Substitutions in a minibinder against Immunity protein 22

The target was Immunity protein 22 from Flavobacteriaceae: MRTEKSHFWIGKFENESLYYNFIAEDDSRYELEDYDAIPVSKFAKSQGEIWIDHDFMESRFEKPTKDIKNQFNKYSYSNHWESELENRCSKLSESEFNTLIFISEDQIKNPKSIKETGITLEYLGVIEYEI

The starting minibinder had this sequence: MQTFSIEELEELAKRLAKEAGISLDAKSKVGSLALIIALMLLRLVRRLNRQDDFDIDDIKIVDVELKGRQAVAKFSYEGKNHMVSIFSKEPFLN

The two are predicted to dock like this:
């Protein structure tokens, strides 16, 4: 049986523009001579990383819901991690979310939650699941 | 490790979309839908090429969605679904 370990965050972005600006790769860094020192995205910067491999990251901006399983059932292997995700979300004071992010464990060394204007992103830990 | 040109992936995207009954006629500010799917295929291929015994001919498209500044595809490979997305500075649809 093959398994994967990923970091998971659940959150709420006030609008799609905030989500895009936070998660998307920053193409402007390629216009600078020191682009290797500029984080690839605001998300990467928020996690203390200059570069993360988006090939191993999944995320969407969705309409808000309290029904975690039905909202996030489109993600890769979700039937193998959705019950654990729901269990971890049940411990949060917030019950309605519009964003899920997960990425292979090896991409981020020191994951953390984020709370900024219009952005709440709760780090849920590593989930190991069958692939 | 196999490598694929974007032109090869674009042709694959057209074939897979046809097989899935997905229309490629949508107009997008970002580019053709075939190219958008090809970029998502590139991401999927890089993800799957980590594994031994990768066979690109086993990939199928299940669904493609353009929503705001995010394009999302659901692919099937070896009976399992894979979600891939890409982002754009402009909304994909007019």
């Amino acid at each position: 049986m093959r398994t994967e370990k990923s970091h998971f965050w659940i959150g709420k972005f006030e609008n799609e523009s905030l989500y895009y600006n936070f998660i998307a790769e920053d193409d402007s860094r390629y216009e600078l001579e020191d682009y290797d020192a500029i984080p690839v995205s605001k998300f990467a910067k928020s996690q203390g990383e200059i570069w993360i491999d988006h090939d191993f990251m999944e995320s969407r901006f969705e309409k808000p819901t309290k029904d975690i399983k039905n909202q996030f059932n489109k993600y890769s292997y979700s039937n193998h991690w959705e019950s654990e995700l729901e269990n971890r979300c049940s411990k949060l004071s917030e019950s309605e979310f519009n964003t899920l992010i997960f990425i292979s464990e090896d991409q981020i060394k020191n994951p953390k939650s984020i709370k900024e204007t219009g952005i709440t992103l709760e780090y849920l830990g590593v989930i190991e699941y069958e692939i | 490790m196999q490598t694929f040109s974007i032109e090869e992936l674009e042709e694959l995207a057209k074939r897979l979309a046809k097989e899935a009954g997905i229309s490629l006629d949508a107009k997008s500010k970002v580019g053709s839908l075939a190219l958008i799917i090809a970029l998502m295929l590139l991401r999927l291929v890089r993800r799957l090429n980590r594994q031994d015994d990768f066979d690109i001919d086993d990939i199928k498209i299940v669904d493609v969605e353009l929503k705001g500044r995010q394009a999302v595809a659901k692919f099937s490979y070896e009976g399992k679904n894979h979600m891939v997305s890409i982002f754009s500075k402009e909304p994909f649809l007019n």

All structures and binding effects described here come from computation, not from experiment.

The first variant changed binder Arg47 to Glu, in the second helix. The arginine lay against target Phe56, hydrogen-bonded to the backbone of Asp55 and formed a salt bridge with Glu58. Predicted binding was weaker, and the starting sequence remained the working design. The variant could not be placed reliably on the target, so its contacts are unknown, but a carboxylate would probably be repelled by this acidic patch.

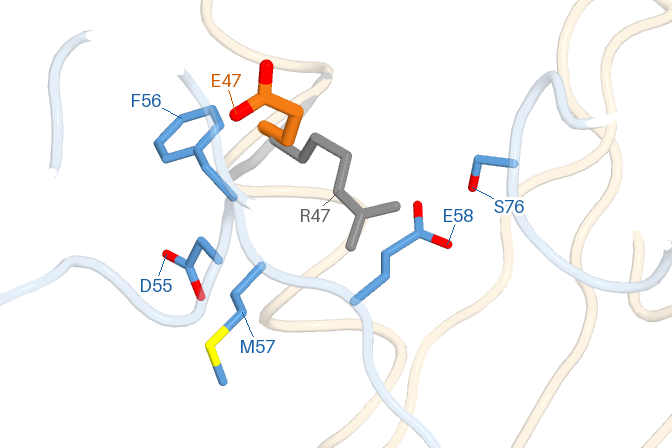
Binder Arg47 to Glu, laid onto the earlier pose near target Asp55, Phe56 and Glu58, with the old side chain gray, the new one orange and target residues blue. Throughout, dashed lines are the polar contacts of just the one model drawn; the description keeps to bonds found in a majority of the models.

On the binder's second strand, Lys74 to Gln replaced a residue that had no stable contact with the target. Predicted affinity rose sharply, and the substitution was carried forward. The glutamine rested against the target's own Lys74. The likely explanation is that a neutral side chain could settle where two positive charges had kept each other at a distance.

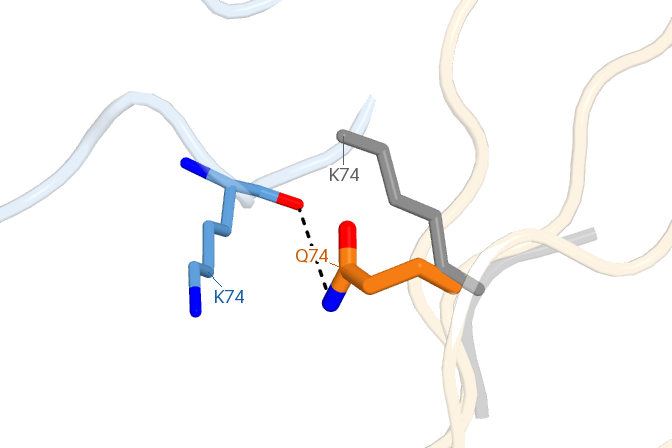
Binder Lys74 to Gln, beside target Lys74.

Next came binder Arg47 to His. In the working design, the arginine lay along target Asp55, Phe56 and Glu58, paired with the charge of Glu58 and hydrogen-bonded to the backbone of Asp55 and Met57. The substitution was predicted to impair binding severely, and Arg47 stayed. Histidine only grazed target Phe56 and Tyr77. Like glutamate, it apparently lacked the reach and positive charge needed here.

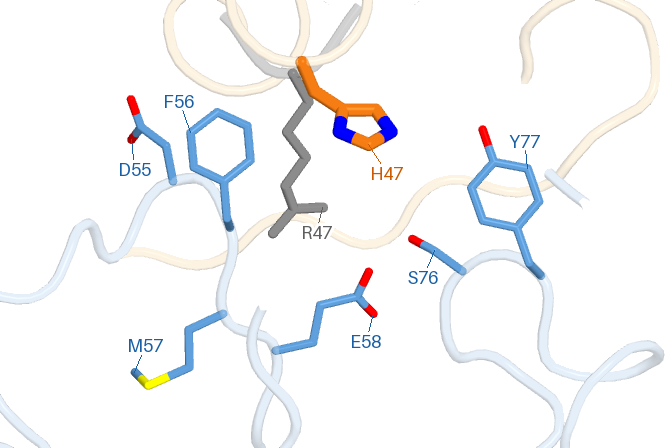
Binder Arg47 to His, with target Asp55, Phe56, Met57, Glu58 and Tyr77.

Phe87 to Trp enlarged a ring on the binder's third strand that sat against target Tyr19, Tyr20, Ile23 and Ala24. Predicted affinity was about the same, so phenylalanine was retained. Tryptophan kept most of those neighbors, exchanging Ala24 for target Met57 and Ser59, while nearby hydrogen bonds rearranged. This largely hydrophobic patch seemed to accept a bigger aromatic group without rewarding it.

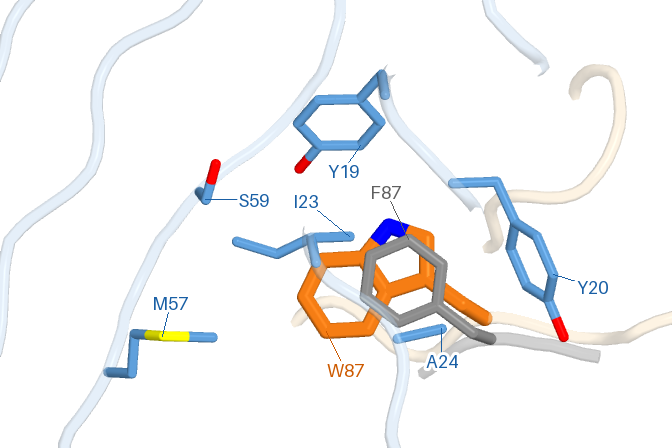
Binder Phe87 to Trp, among target Tyr19, Tyr20, Ile23, Ala24, Met57 and Ser59.

In the loop after the binder's second helix, Asp52 to Gly removed the side chain of a residue that only brushed target Arg2. Predicted binding was stronger, and this variant became the working design. Glycine made equally faint contact with Arg2, so the contacts do not explain the gain. Greater backbone freedom, or less negative charge near an acidic target, may have helped.

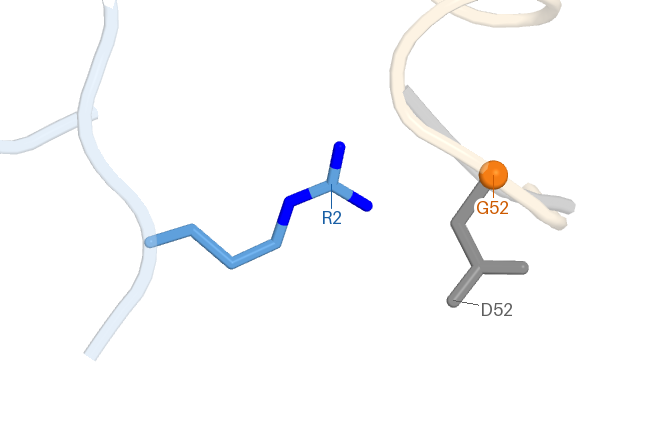
Binder Asp52 to Gly, near target Arg2.

Gln70 to Met altered a second-strand binder residue that hydrogen-bonded to the backbone of target Ser59 and leaned on Arg60. There was little change in predicted affinity, and glutamine stayed. Methionine gave up the hydrogen bond and lay against target Tyr20 and Arg60. The added nonpolar contact, along with shifts among neighboring residues, may have offset the loss.

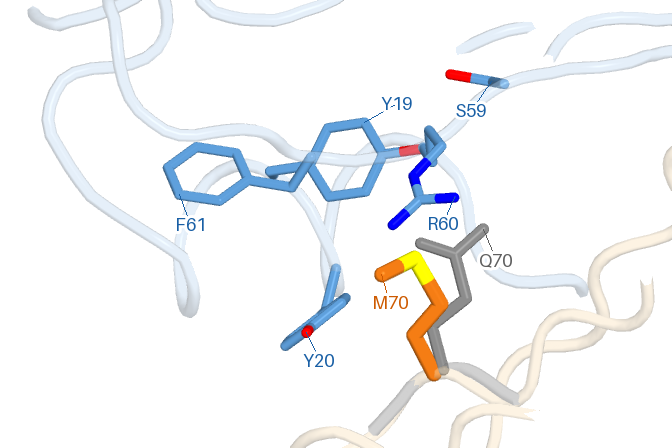
Binder Gln70 to Met, with target Tyr20, Ser59 and Arg60.

Binder Phe87 to Arg put a charged side chain in place of the ring that covered target Tyr19, Tyr20, Ile23 and Ala24. Predicted affinity fell steeply, and the variant was set aside. Arginine still touched target Tyr20 and Ile23, and it hydrogen-bonded to Tyr19 and the backbone of Ser59. Those bonds probably could not pay for losing the aromatic ring and drawing a charge out of water onto a hydrophobic surface.

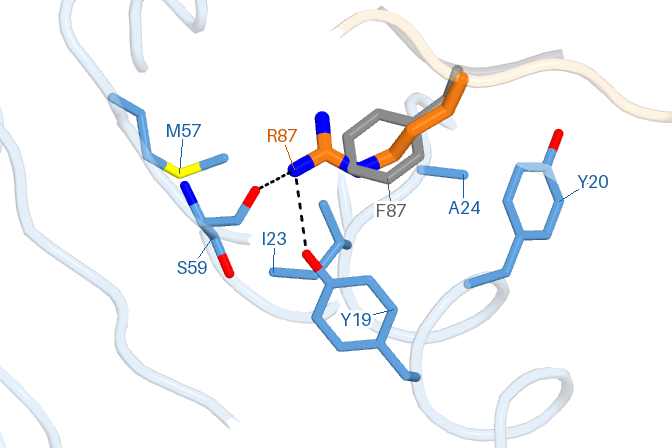
Binder Phe87 to Arg, with target Tyr19, Tyr20, Ile23, Ala24 and Ser59.

Val72 to Ile added one carbon to a side chain on the binder's second strand that rested on target Arg60. This was predicted to improve binding, and it joined Gln74 and Gly52 in the working design. Isoleucine kept the same partner. Nearby, binder Lys67 gained hydrogen bonds to target Tyr20 and Phe61, and binder Arg69 to target Asn21, while binder Ser88 lost its bond to Tyr20. The larger side chain may have fitted the aliphatic part of Arg60 more closely, although the surrounding adjustments could also have contributed.

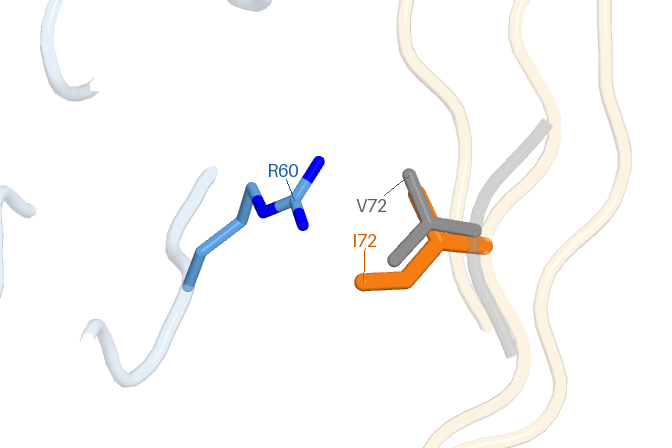
Binder Val72 to Ile, beside target Arg60.

On the binder's third strand, Met83 to Arg replaced a residue nestled among target Glu58, Arg60, Lys74 and Tyr75, with its backbone hydrogen-bonded to Ser76. Predicted binding was much weaker, so methionine was kept. The arginine preserved the backbone bond and formed a salt bridge with target Glu62, but its charge came close to target Arg60. Repulsion there probably outweighed the new ion pair, whereas neutral methionine could lie among side chains of either charge.

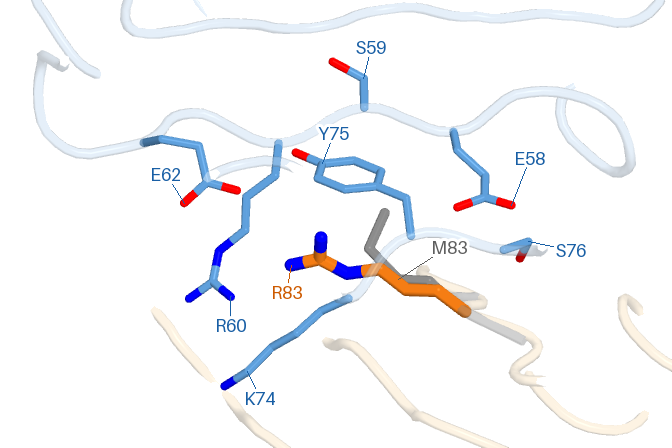
Binder Met83 to Arg, among target Glu58, Arg60, Glu62, Lys74, Tyr75 and Ser76.

Binder Gln74 to Arg changed a residue that by now hydrogen-bonded to the backbone of target Lys74. Predicted affinity fell, and the working design kept glutamine. Arginine lay against that lysine with the positive charges close together, and the hydrogen bond was gone, as was the one from binder Asn81 to the same backbone. Taken with the original lysine, this suggested that the position disfavors a positive charge.

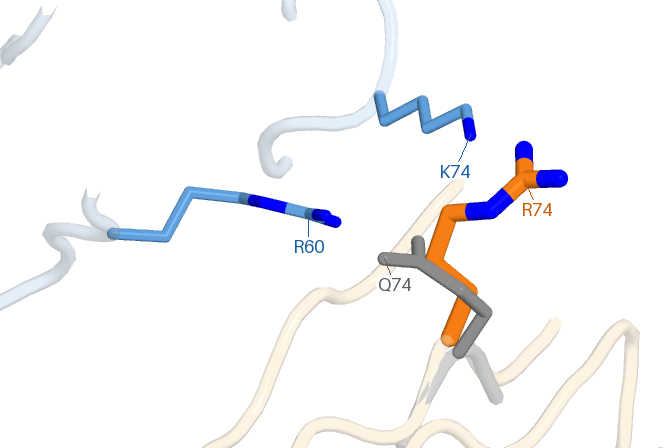
Binder Gln74 to Arg, with target Arg60 and Lys74.

Ala26 to Glu involved a binder loop residue with no lasting target contact. Predicted binding was essentially unchanged, and alanine stayed. Glutamate found no partner either, presumably because it was too far from the interface.

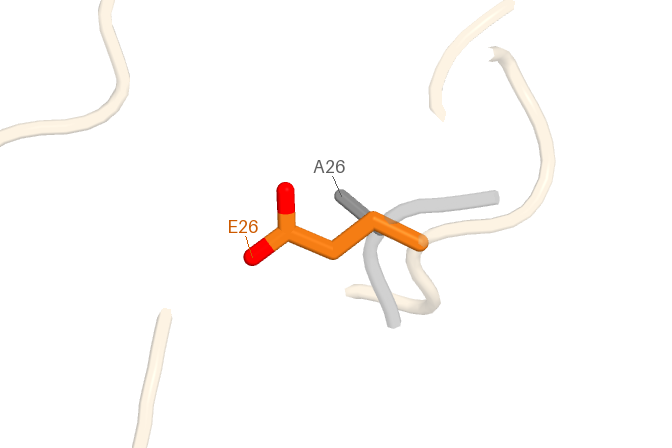
Binder Ala26 to Glu, with no target residue close enough to draw.

Asp63 to Glu lengthened an acidic side chain on the binder's first strand that had not consistently reached the target. Predicted affinity held about level, and the substitution was not adopted. Glutamate did form a salt bridge with target Lys74. An ion pair between flexible side chains often returns little more than it costs in hydration and mobility, which may have been the case here.

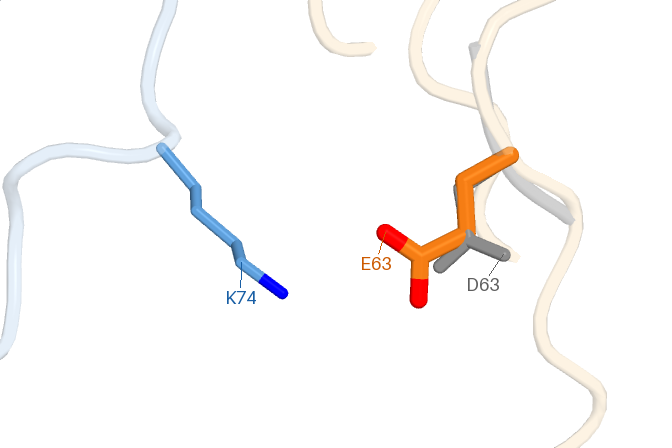
Binder Asp63 to Glu, near target Lys74.

In the binder's third strand, Lys80 to Thr shortened a residue that lay on target Tyr77 and hydrogen-bonded to the backbone of Ile131. The change made no appreciable difference to predicted binding, and lysine remained. Threonine kept the contact with Tyr77 but lost the hydrogen bond, suggesting that this link to the end of the target chain contributed little.

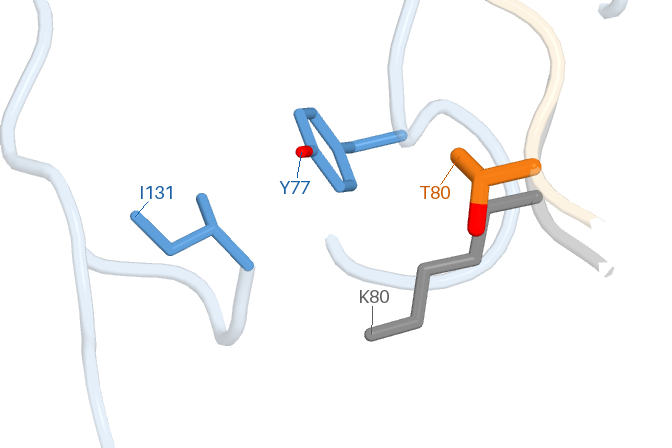
Binder Lys80 to Thr, with target Tyr77 and Ile131.

Gly68 to Ile introduced a branched side chain at a binder loop position that just skimmed target Tyr20. Predicted affinity scarcely moved, so glycine was retained. Isoleucine also made only glancing contact with Tyr20, and its extra bulk probably buried little of the target's surface.

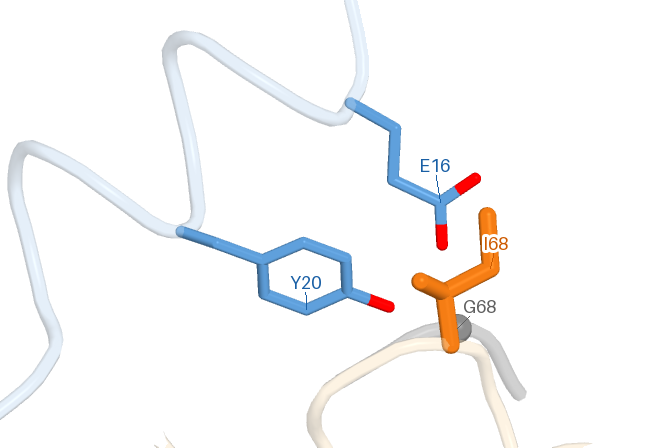
Binder Gly68 to Ile, near target Glu16 and Tyr20.

Lys29 to Gly took a charge from a binder loop position with no regular partner on the target. Predicted binding was much as before, and the working design stood. Glycine was likewise out of contact, consistent with a position that has little bearing on the interface.

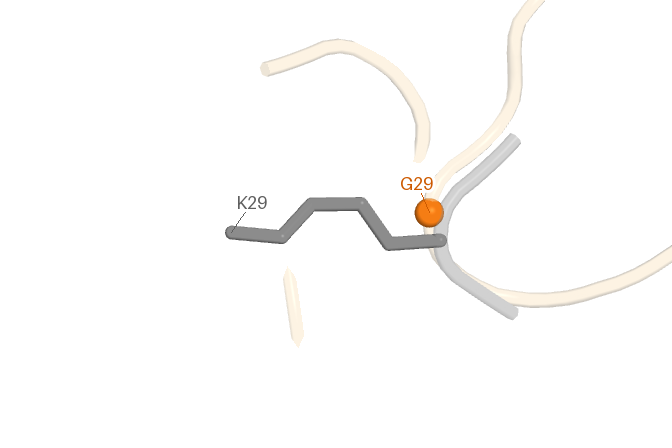
Binder Lys29 to Gly, with no target residue near enough to show.

In the binder's second helix, Arg46 to Met replaced a residue that lay against target Asp55 and formed salt bridges with it and Asp53. Predicted affinity was about the same, and arginine stayed. Methionine still touched Asp55 but could form no salt bridge. The charge seemed dispensable here, although changes elsewhere, including a new salt bridge from binder Lys67 to target Glu62, may have compensated.

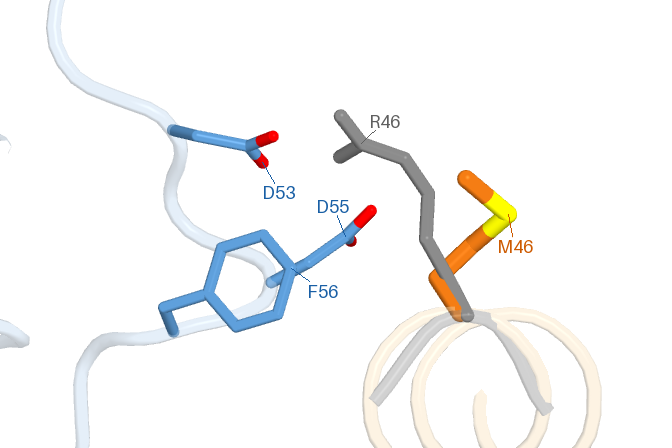
Binder Arg46 to Met, with target Asp53, Asp55 and Phe56.

Binder Gln70 to Tyr substituted an aromatic ring for the amide that hydrogen-bonded to the backbone of target Ser59. Predicted binding was far weaker, and the variant was dropped. Tyrosine lay against target Glu16 and Tyr20 without that bond, and binder Lys67 lost its hydrogen bonds to target Tyr20 and Phe61. Methionine had surrendered the Ser59 bond at no clear cost, so the likelier cause was a rigid, bulky ring unsettling its neighbors.

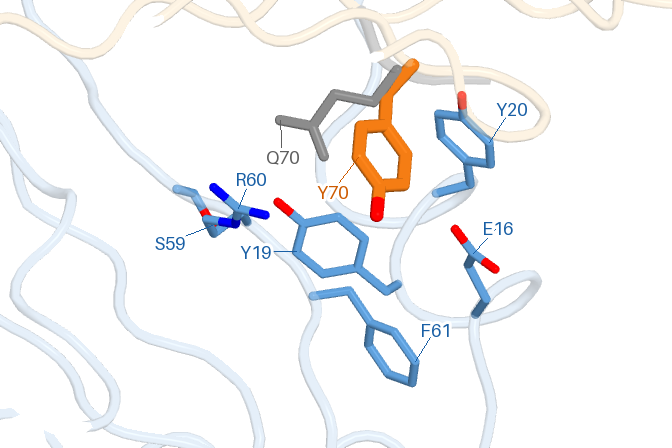
Binder Gln70 to Tyr, with target Glu16, Tyr20, Ser59 and Phe61.

Binder Phe87 to His placed a smaller, more polar ring where phenylalanine met target Tyr19, Tyr20, Ile23 and Ala24. It was predicted to impair binding and was not kept. Histidine hydrogen-bonded to target Tyr19 and stayed against Tyr20 and Ile23, but no longer reached Ala24. Together with tryptophan and arginine, it suggested that a broad hydrophobic ring mattered more here than hydrogen bonding.

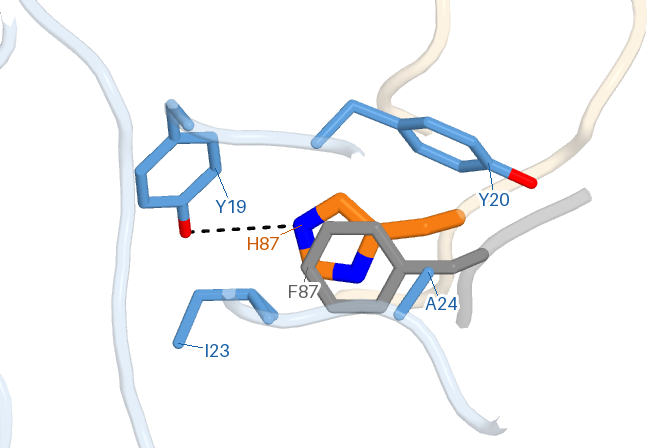
Binder Phe87 to His, with target Tyr19, Tyr20, Ile23 and Ala24.

The best design overall carried Lys74 to Gln, Asp52 to Gly and Val72 to Ile. Its predicted binding was far stronger than that of the starting design, and its interface was modelled with confidence.

Its sequence was: MQTFSIEELEELAKRLAKEAGISLDAKSKVGSLALIIALMLLRLVRRLNRQGDFDIDDIKIVDVELKGRQAIAQFSYEGKNHMVSIFSKEPFLN

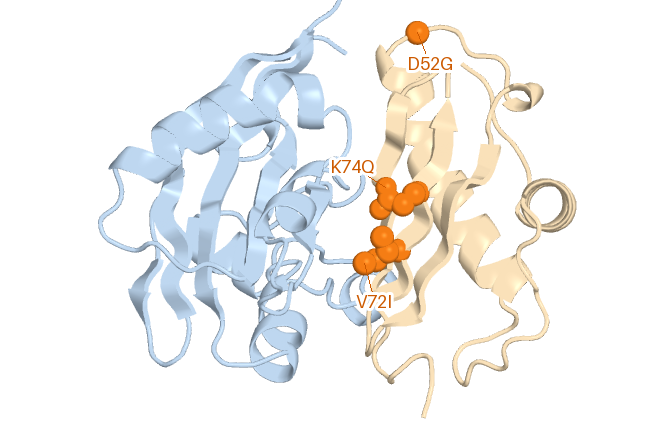
The whole final complex, with the target pale blue, the binder pale orange and the side chains that differ from the start as orange spheres.

The predictions favor a binder that meets the target's acidic stretch around Asp55 and Glu58 with arginine at position 47, where neither glutamate nor histidine could stand in. Binder Arg43 and Arg50 also formed salt bridges in the final model but were never varied, while Arg46 tolerated methionine. On the strands, binder position 87 favors a large hydrophobic aromatic, Phe or Trp, against target Tyr19, Tyr20 and Ile23. Facing target Arg60 and Lys74, the preference is for uncharged binder side chains: methionine at 83, isoleucine over valine at 72, and glutamine at 74. Binder position 70 suits a flexible Gln or Met, and glycine is favored over aspartate at 52 for reasons the contacts left open.

By the same predictions, the binder should avoid a positive charge at 74 or 83, arginine or histidine at 87, and a bulky tyrosine at 70. Changes in the loop away from the target offered nothing, and a new salt bridge or hydrogen bond was no guarantee of higher predicted affinity, particularly when it cost hydrophobic contact or brought like charges together.